The antibody covered a face of the multicopper oxidase domain-containing protein from Clostridium where several strands run between loops. Nonpolar and aromatic side chains made up much of this surface, with a cluster of histidines on one side and the acidic end of the chain on another. Every structure and outcome described here came from computation, and none was measured.

Target sequence: MTKVTYNLTFKMPHFNFFTMNGKCYPSTDPLEVCYGDTVKVRFCNIQIHHHPIHLHGHQFKVVGADGFPIRKETQIYKNTILVASEETWAIEFIAKNPGIWPMHCHMPHHVTNNAAPGVGGMFTTVNYIDK

Starting antibody, heavy and light variable domains: VH: EVQLQESGPSLVKPSQTLSLTCSVTGDSITDDFWSWIRKFPGNKLEYMGYILLEGFFYYHPSLKSRISITRDTSKNQYYLQLNSVTTEDTATYYCASQNNLVWGAGTTVTVSS VL: DIVLTQSPATLSVTPGDSVSLSCRASQSSRGLRHWYQQKSHESPRLLIKYLSTLESGIPSRFSGSGSGTDFTLSINSVETEDFGMYFCQQNYGHGLTFGGGTKLEIK

Numbering runs sequentially along each chain. Residues marked heavy or light belong to the antibody, and all others to the target. At the start, the heavy chain lay across Ile100, Pro102, Val119 and Phe123, while the light chain reached Pro98, Tyr128, Ile129 and Asp130. Each mutant was made from the working design, the best so far, and compared with it.

## Heavy L52A

With heavy L52A in CDR-H2, predicted binding was improved. The leucine had rested on Pro102 and Phe123, whereas alanine made no lasting contact. However, heavy Glu54 gained a hydrogen bond to His56, and heavy Asp31 gained one to the Gly57 backbone. Removing bulk may have let the neighboring residues settle closer to the target. This mutant became the working design.

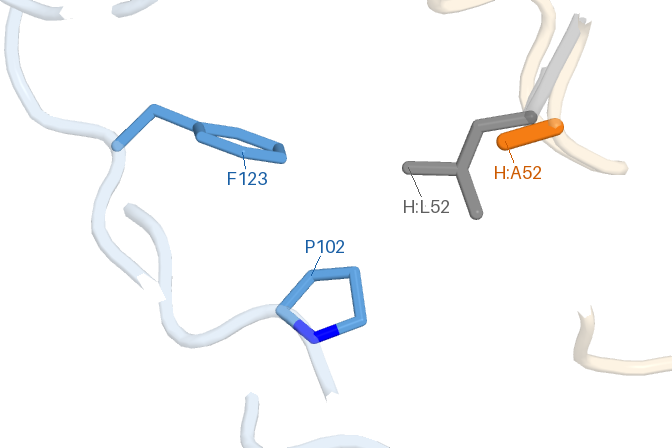
Heavy L52A beside Pro102 and Phe123, with the old side chain gray, the new one orange and target residues blue. In every panel, a dashed line is a polar contact in that particular model; the discussion ignores those that don't recur across predictions.

## Heavy D31T and F56H

Together, heavy D31T in CDR-H1 and F56H in CDR-H2 were predicted to diminish binding greatly. Threonine lost the aspartate's hydrogen bonds to His56 and Gly57 and only grazed Trp101. Histidine kept the phenylalanine's contacts with His104, Val119 and Phe123 but lost Val111, placing a more polar ring in a largely nonpolar patch. Either change could have been costly, and the pair was dropped.

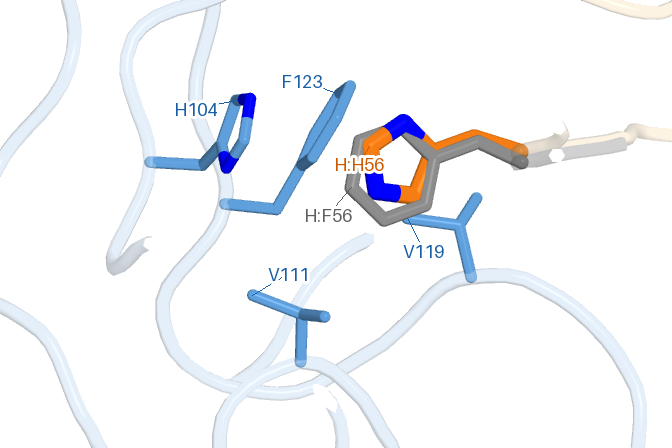
Heavy F56H with His104, Val111, Val119 and Phe123.

## Light R33G

Predicted affinity was lower for light R33G in CDR-L1. Arginine had formed a salt bridge with Asp130, which glycine could not replace. Losing that charge pair, perhaps along with some loop rigidity, was the likely cost, so arginine stayed.

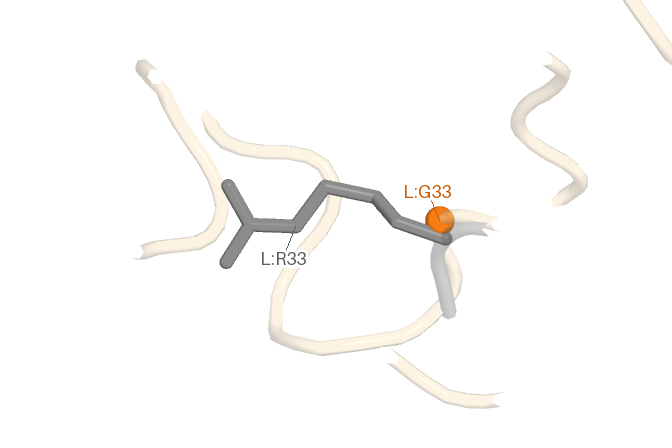
Light R33G, with the old binder laid onto the new pose and no target residue near enough to draw.

## Light R30K

Light R30K, also in CDR-L1, left predicted binding essentially unchanged. Like arginine, lysine lay against Ile129 and made a backbone-to-backbone hydrogen bond with Asp130, an interaction that needs no particular side chain. It added a salt bridge to Glu32 without evident benefit, possibly because water competes for exposed charges. The mutation was not adopted.

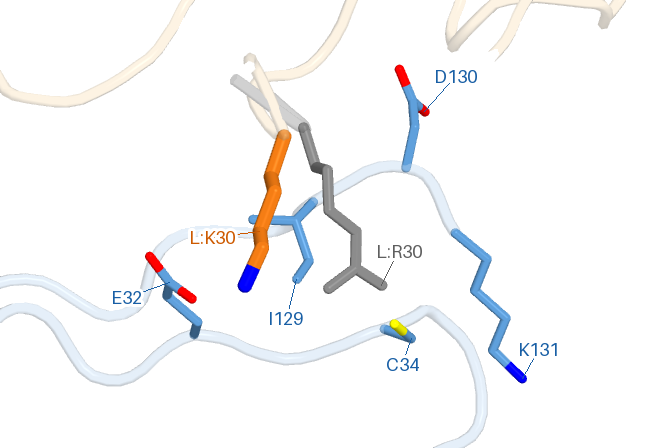
Light R30K near Glu32, Ile129 and Asp130.

## Heavy F57L and light Y50F

The calculation disfavored heavy F57L in CDR-H2 combined with light Y50F in CDR-L2. Heavy Phe57 had covered Pro117 and Gly118, but leucine merely brushed Val119. The light-chain ring still met Pro98 without its hydroxyl. The contacts pointed toward the lost heavy-chain ring, although the pair could not establish that. Neither was kept.

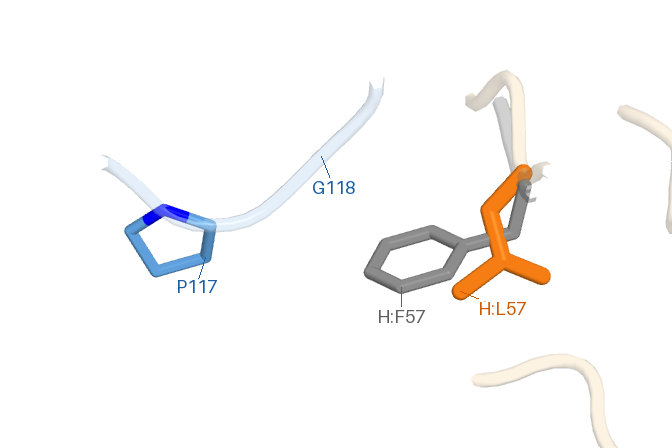
Heavy F57L beside Pro117 and Gly118.

## Heavy F57Y

For heavy F57Y, predicted affinity was about the same. Tyrosine stayed on Gly118 and hydrogen-bonded to its backbone while giving up Pro117. Glycine leaves the backbone exposed to a flat ring, which may explain why either aromatic residue served. The working design retained phenylalanine.

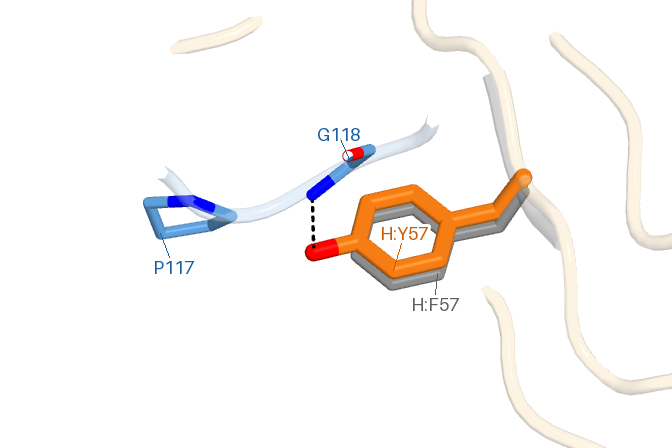
Heavy F57Y beside Pro117 and Gly118.

## Heavy Y50L

Heavy Y50L in CDR-H2 was less likely to bind, by the model. The tyrosine had only skimmed Tyr25 and Val119, and leucine had no stable target contact. Elsewhere, heavy Glu54 lost its bond to His56 and light Asn91 left Ile100. The tyrosine may have supported the shape of the binding site, and it was retained.

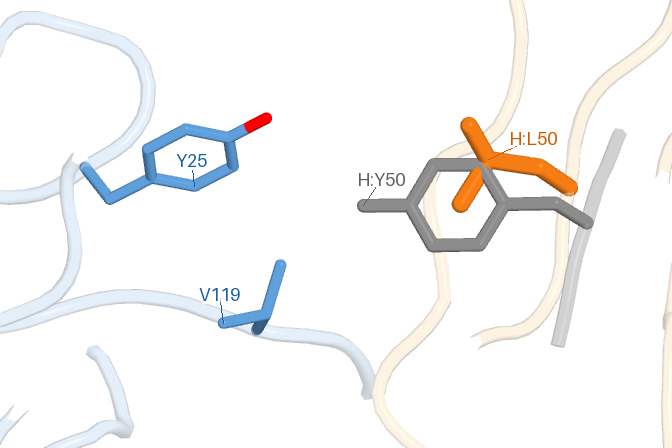
Heavy Y50L with Tyr25 and Val119.

## Heavy D31T

On its own, heavy D31T reduced predicted binding. The hydrogen bonds to His56 and the Gly57 backbone again disappeared, and threonine only grazed Trp101. In this setting, the branched side chain apparently could not reach the same partners. The drop was smaller than when heavy F56H accompanied it, suggesting that the histidine had carried its own cost. Aspartate stayed.

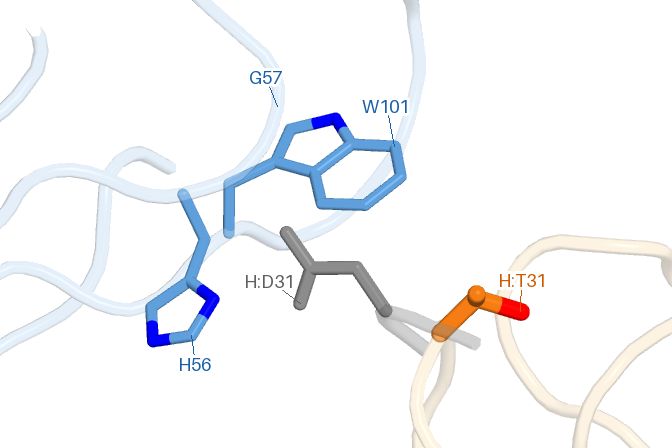
Heavy D31T near His56, Gly57 and Trp101.

## Heavy E54Q and light Y50I

Pairing heavy E54Q in CDR-H2 with light Y50I was predicted to diminish binding. Glutamate had hydrogen-bonded to His56, His104 and His106, whereas glutamine kept only a faint touch on His56. A carboxylate can accept hydrogen bonds at both oxygens, which plausibly suited the clustered histidines better than an amide. Isoleucine still contacted Pro98, but its share of the loss was unknown. Both were set aside.

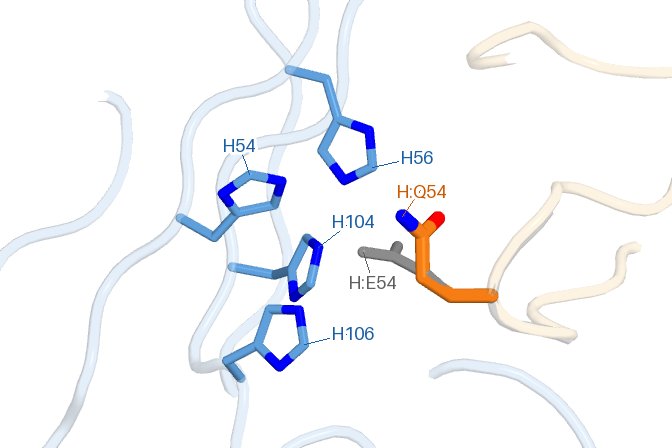
Heavy E54Q among His54, His56, His104 and His106.

## Heavy L53F

The calculation favored heavy L53F in CDR-H2. Leucine had made no consistent contact, but phenylalanine reached His56, Trp101 and Pro102. Heavy Asp31 meanwhile lost its interactions with His56 and Gly57. A broad ring nestled among three cyclic side chains seemed to more than repay those hydrogen bonds. The mutation joined heavy L52A in the working design.

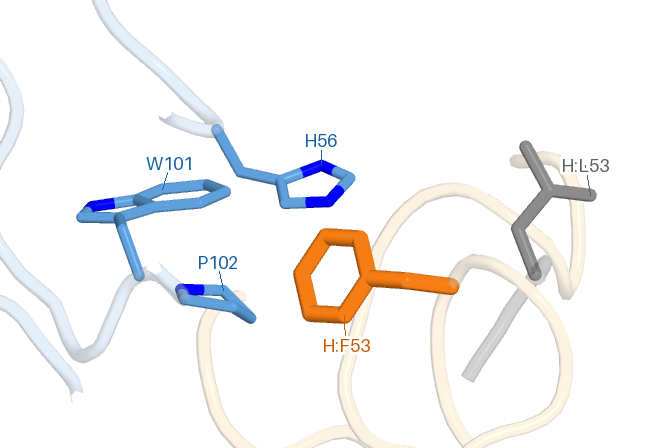
Heavy L53F with His56, Trp101 and Pro102.

## Heavy N99F

Predicted affinity was far lower with heavy N99F in CDR-H3. Asparagine had fitted against Gly99 and Trp101 while hydrogen-bonding to the Ile100 backbone. The mutant yielded no reliable bound arrangement, so its contacts could not be interpreted. Phenylalanine cannot make that side-chain bond and was probably too large for the site. It was discarded.

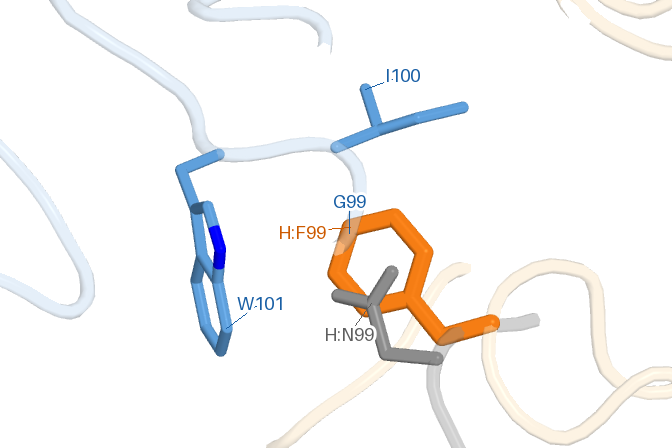
Heavy N99F near Gly99, Ile100 and Trp101.

## Heavy F56Y and light L32H

Heavy F56Y with light L32H in CDR-L1 was strongly disfavored by the calculation. Tyrosine preserved the phenylalanine's contacts and added Val111. Histidine traded the leucine's packing on Pro98, Gly99, Tyr128 and Ile129 for contact with Ile100 and a hydrogen bond to the Tyr128 backbone. Both mutations put polar groups on mostly nonpolar surface, where shedding water may have been costly. Their effects could not be separated, and neither was carried forward.

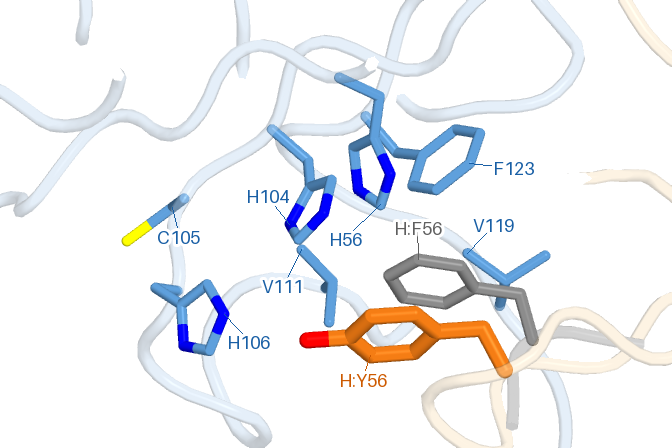
Heavy F56Y with surrounding residues including His104, Val111, Val119 and Phe123.

## Light L32F and L51G

Predicted binding was little changed by light L32F together with L51G in CDR-L2. Of the former leucine's partners, phenylalanine kept only Tyr128, and glycine nearly lost touch with Asp130. Heavy Phe33 gained contact with Phe123 and heavy Tyr58 with Pro26, perhaps compensating. The full set of light Leu32 contacts thus appeared dispensable in this combination. Both leucines remained.

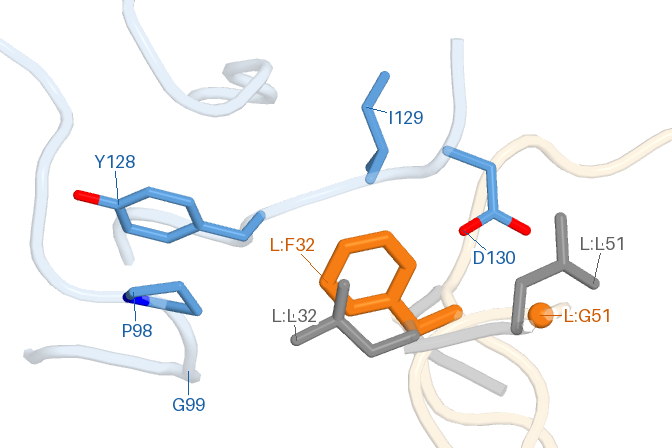
Light L32F and L51G near Pro98, Gly99, Tyr128, Ile129 and Asp130.

## Heavy D31N and light G93P

Heavy D31N combined with light G93P in CDR-L3 was predicted to boost binding. Heavy Asp31 by now only grazed Trp101, as did asparagine. Proline, like glycine, brushed Ile100 and Asn127, and it added a slight touch on Tyr25, while light Tyr92 lost contact with Glu32 and Asn127. These contacts did not explain the gain. Proline may have stiffened the loop, but neither mutation was tested alone. Both entered the working design.

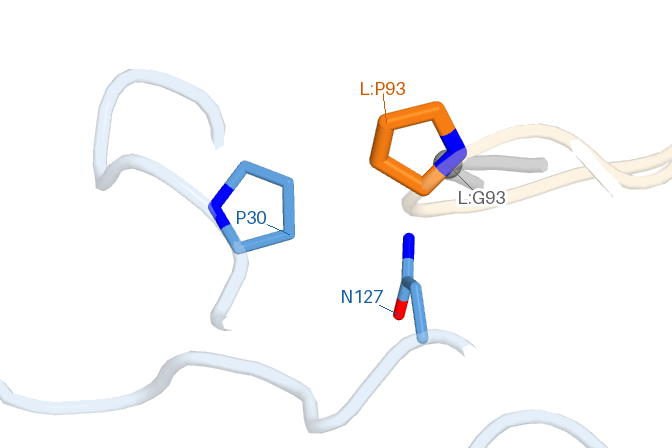
Light G93P near Pro30 and Asn127.

## Heavy F57K

By the model, heavy F57K was less likely to bind. Lysine preserved the backbone-to-backbone hydrogen bond with Val119 but lost the packing on Pro117 and Gly118. Alongside the leucine and tyrosine mutants, this suggested that the loop was best covered by an aromatic ring. Phenylalanine was kept.

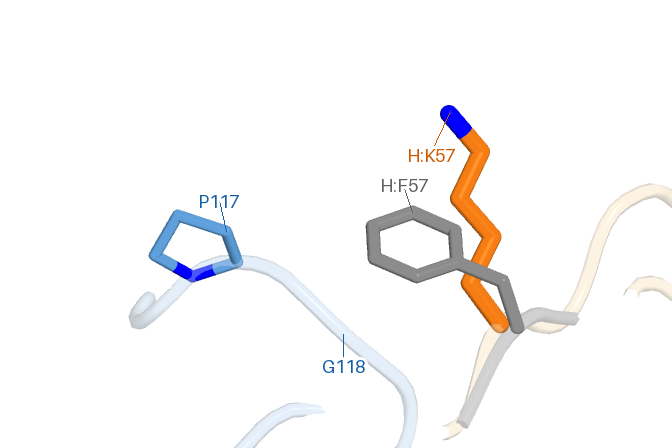
Heavy F57K beside Pro117 and Gly118.

## Light Y92T

Light Y92T in CDR-L3 made no clear difference to predicted affinity. Both side chains made only glancing contact with Ile100. Having already lost its other partners, the tyrosine presumably had little left to contribute. The working design stayed as it was.

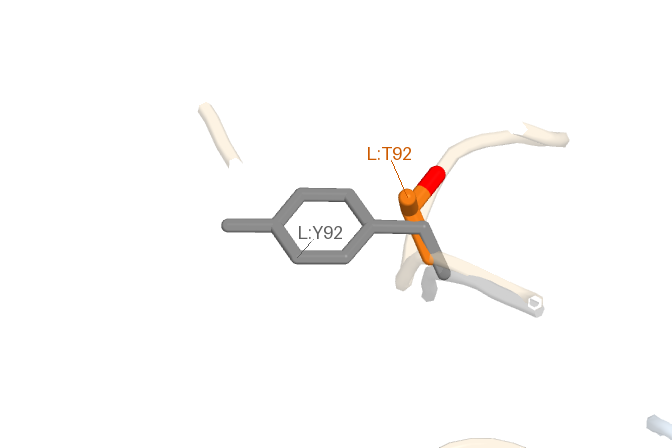
Light Y92T, with no target residue near enough to draw.

## Heavy F33Y

With heavy F33Y in CDR-H1, predicted binding was about unchanged. Either ring sat on Ile100 and Pro102, and the hydroxyl found no hydrogen-bond partner on the target. The shared ring seemed to be what mattered, and the mutation was not taken up.

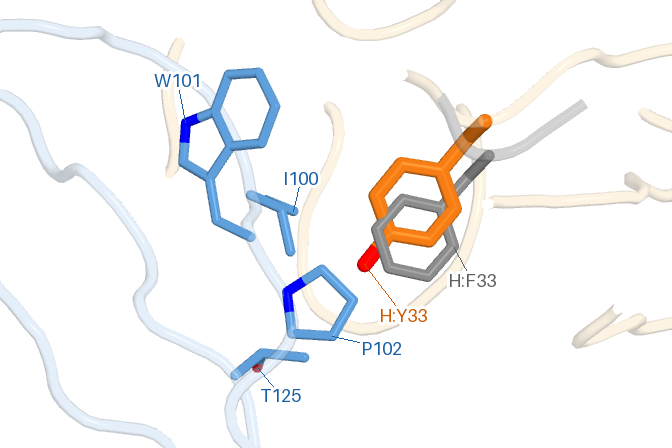
Heavy F33Y with Ile100, Trp101, Pro102 and Thr125.

## The resulting design

The best design overall carried heavy D31N, L52A and L53F with light G93P. Its predicted binding was greatly improved over the start, and its interface was modelled with confidence.

Final sequences: VH: EVQLQESGPSLVKPSQTLSLTCSVTGDSITNDFWSWIRKFPGNKLEYMGYIAFEGFFYYHPSLKSRISITRDTSKNQYYLQLNSVTTEDTATYYCASQNNLVWGAGTTVTVSS VL: DIVLTQSPATLSVTPGDSVSLSCRASQSSRGLRHWYQQKSHESPRLLIKYLSTLESGIPSRFSGSGSGTDFTLSINSVETEDFGMYFCQQNYPHGLTFGGGTKLEIK

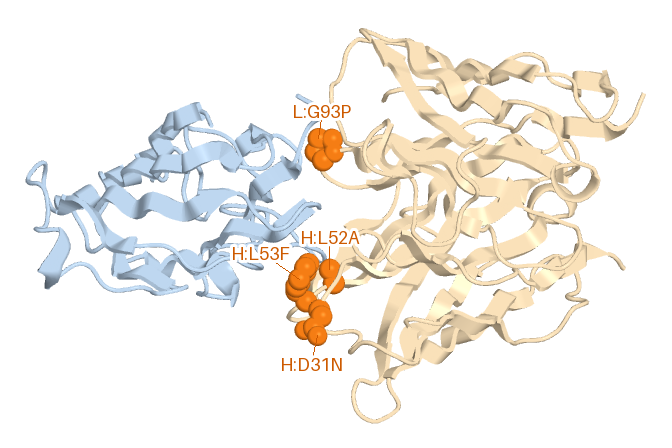
The final complex, with the target pale blue, the antibody pale orange and the mutated side chains as orange spheres.

## What the target wanted

The predictions favored aromatic rings across the heavy-chain interface: position 33 on Ile100 and Pro102, 53 against His56, Trp101 and Pro102, 56 on His104, Val119 and Phe123, and 57 over Pro117 and Gly118. Tyrosine was tolerated at heavy 33 and 57, and alanine was preferred to leucine at heavy 52.

The favored polar residues were heavy Asn99 at the Ile100 backbone, light Arg33 opposite Asp130, and heavy Tyr50, which finally hydrogen-bonded to Tyr25. Heavy Glu54 at the histidine cluster probably belonged with them, although it was changed only in a pair. Heavy Asn31 and light Pro93 were likewise supported only together, while light 30 and 92 each accepted a substitute.

The calculations argued against a bulky ring at heavy 99, losing the ring at heavy 50 or 57, removing the arginine at light 33, and threonine at heavy 31 while aspartate was bonding there. More tentatively, they discouraged polar rings at heavy 56 and light 32.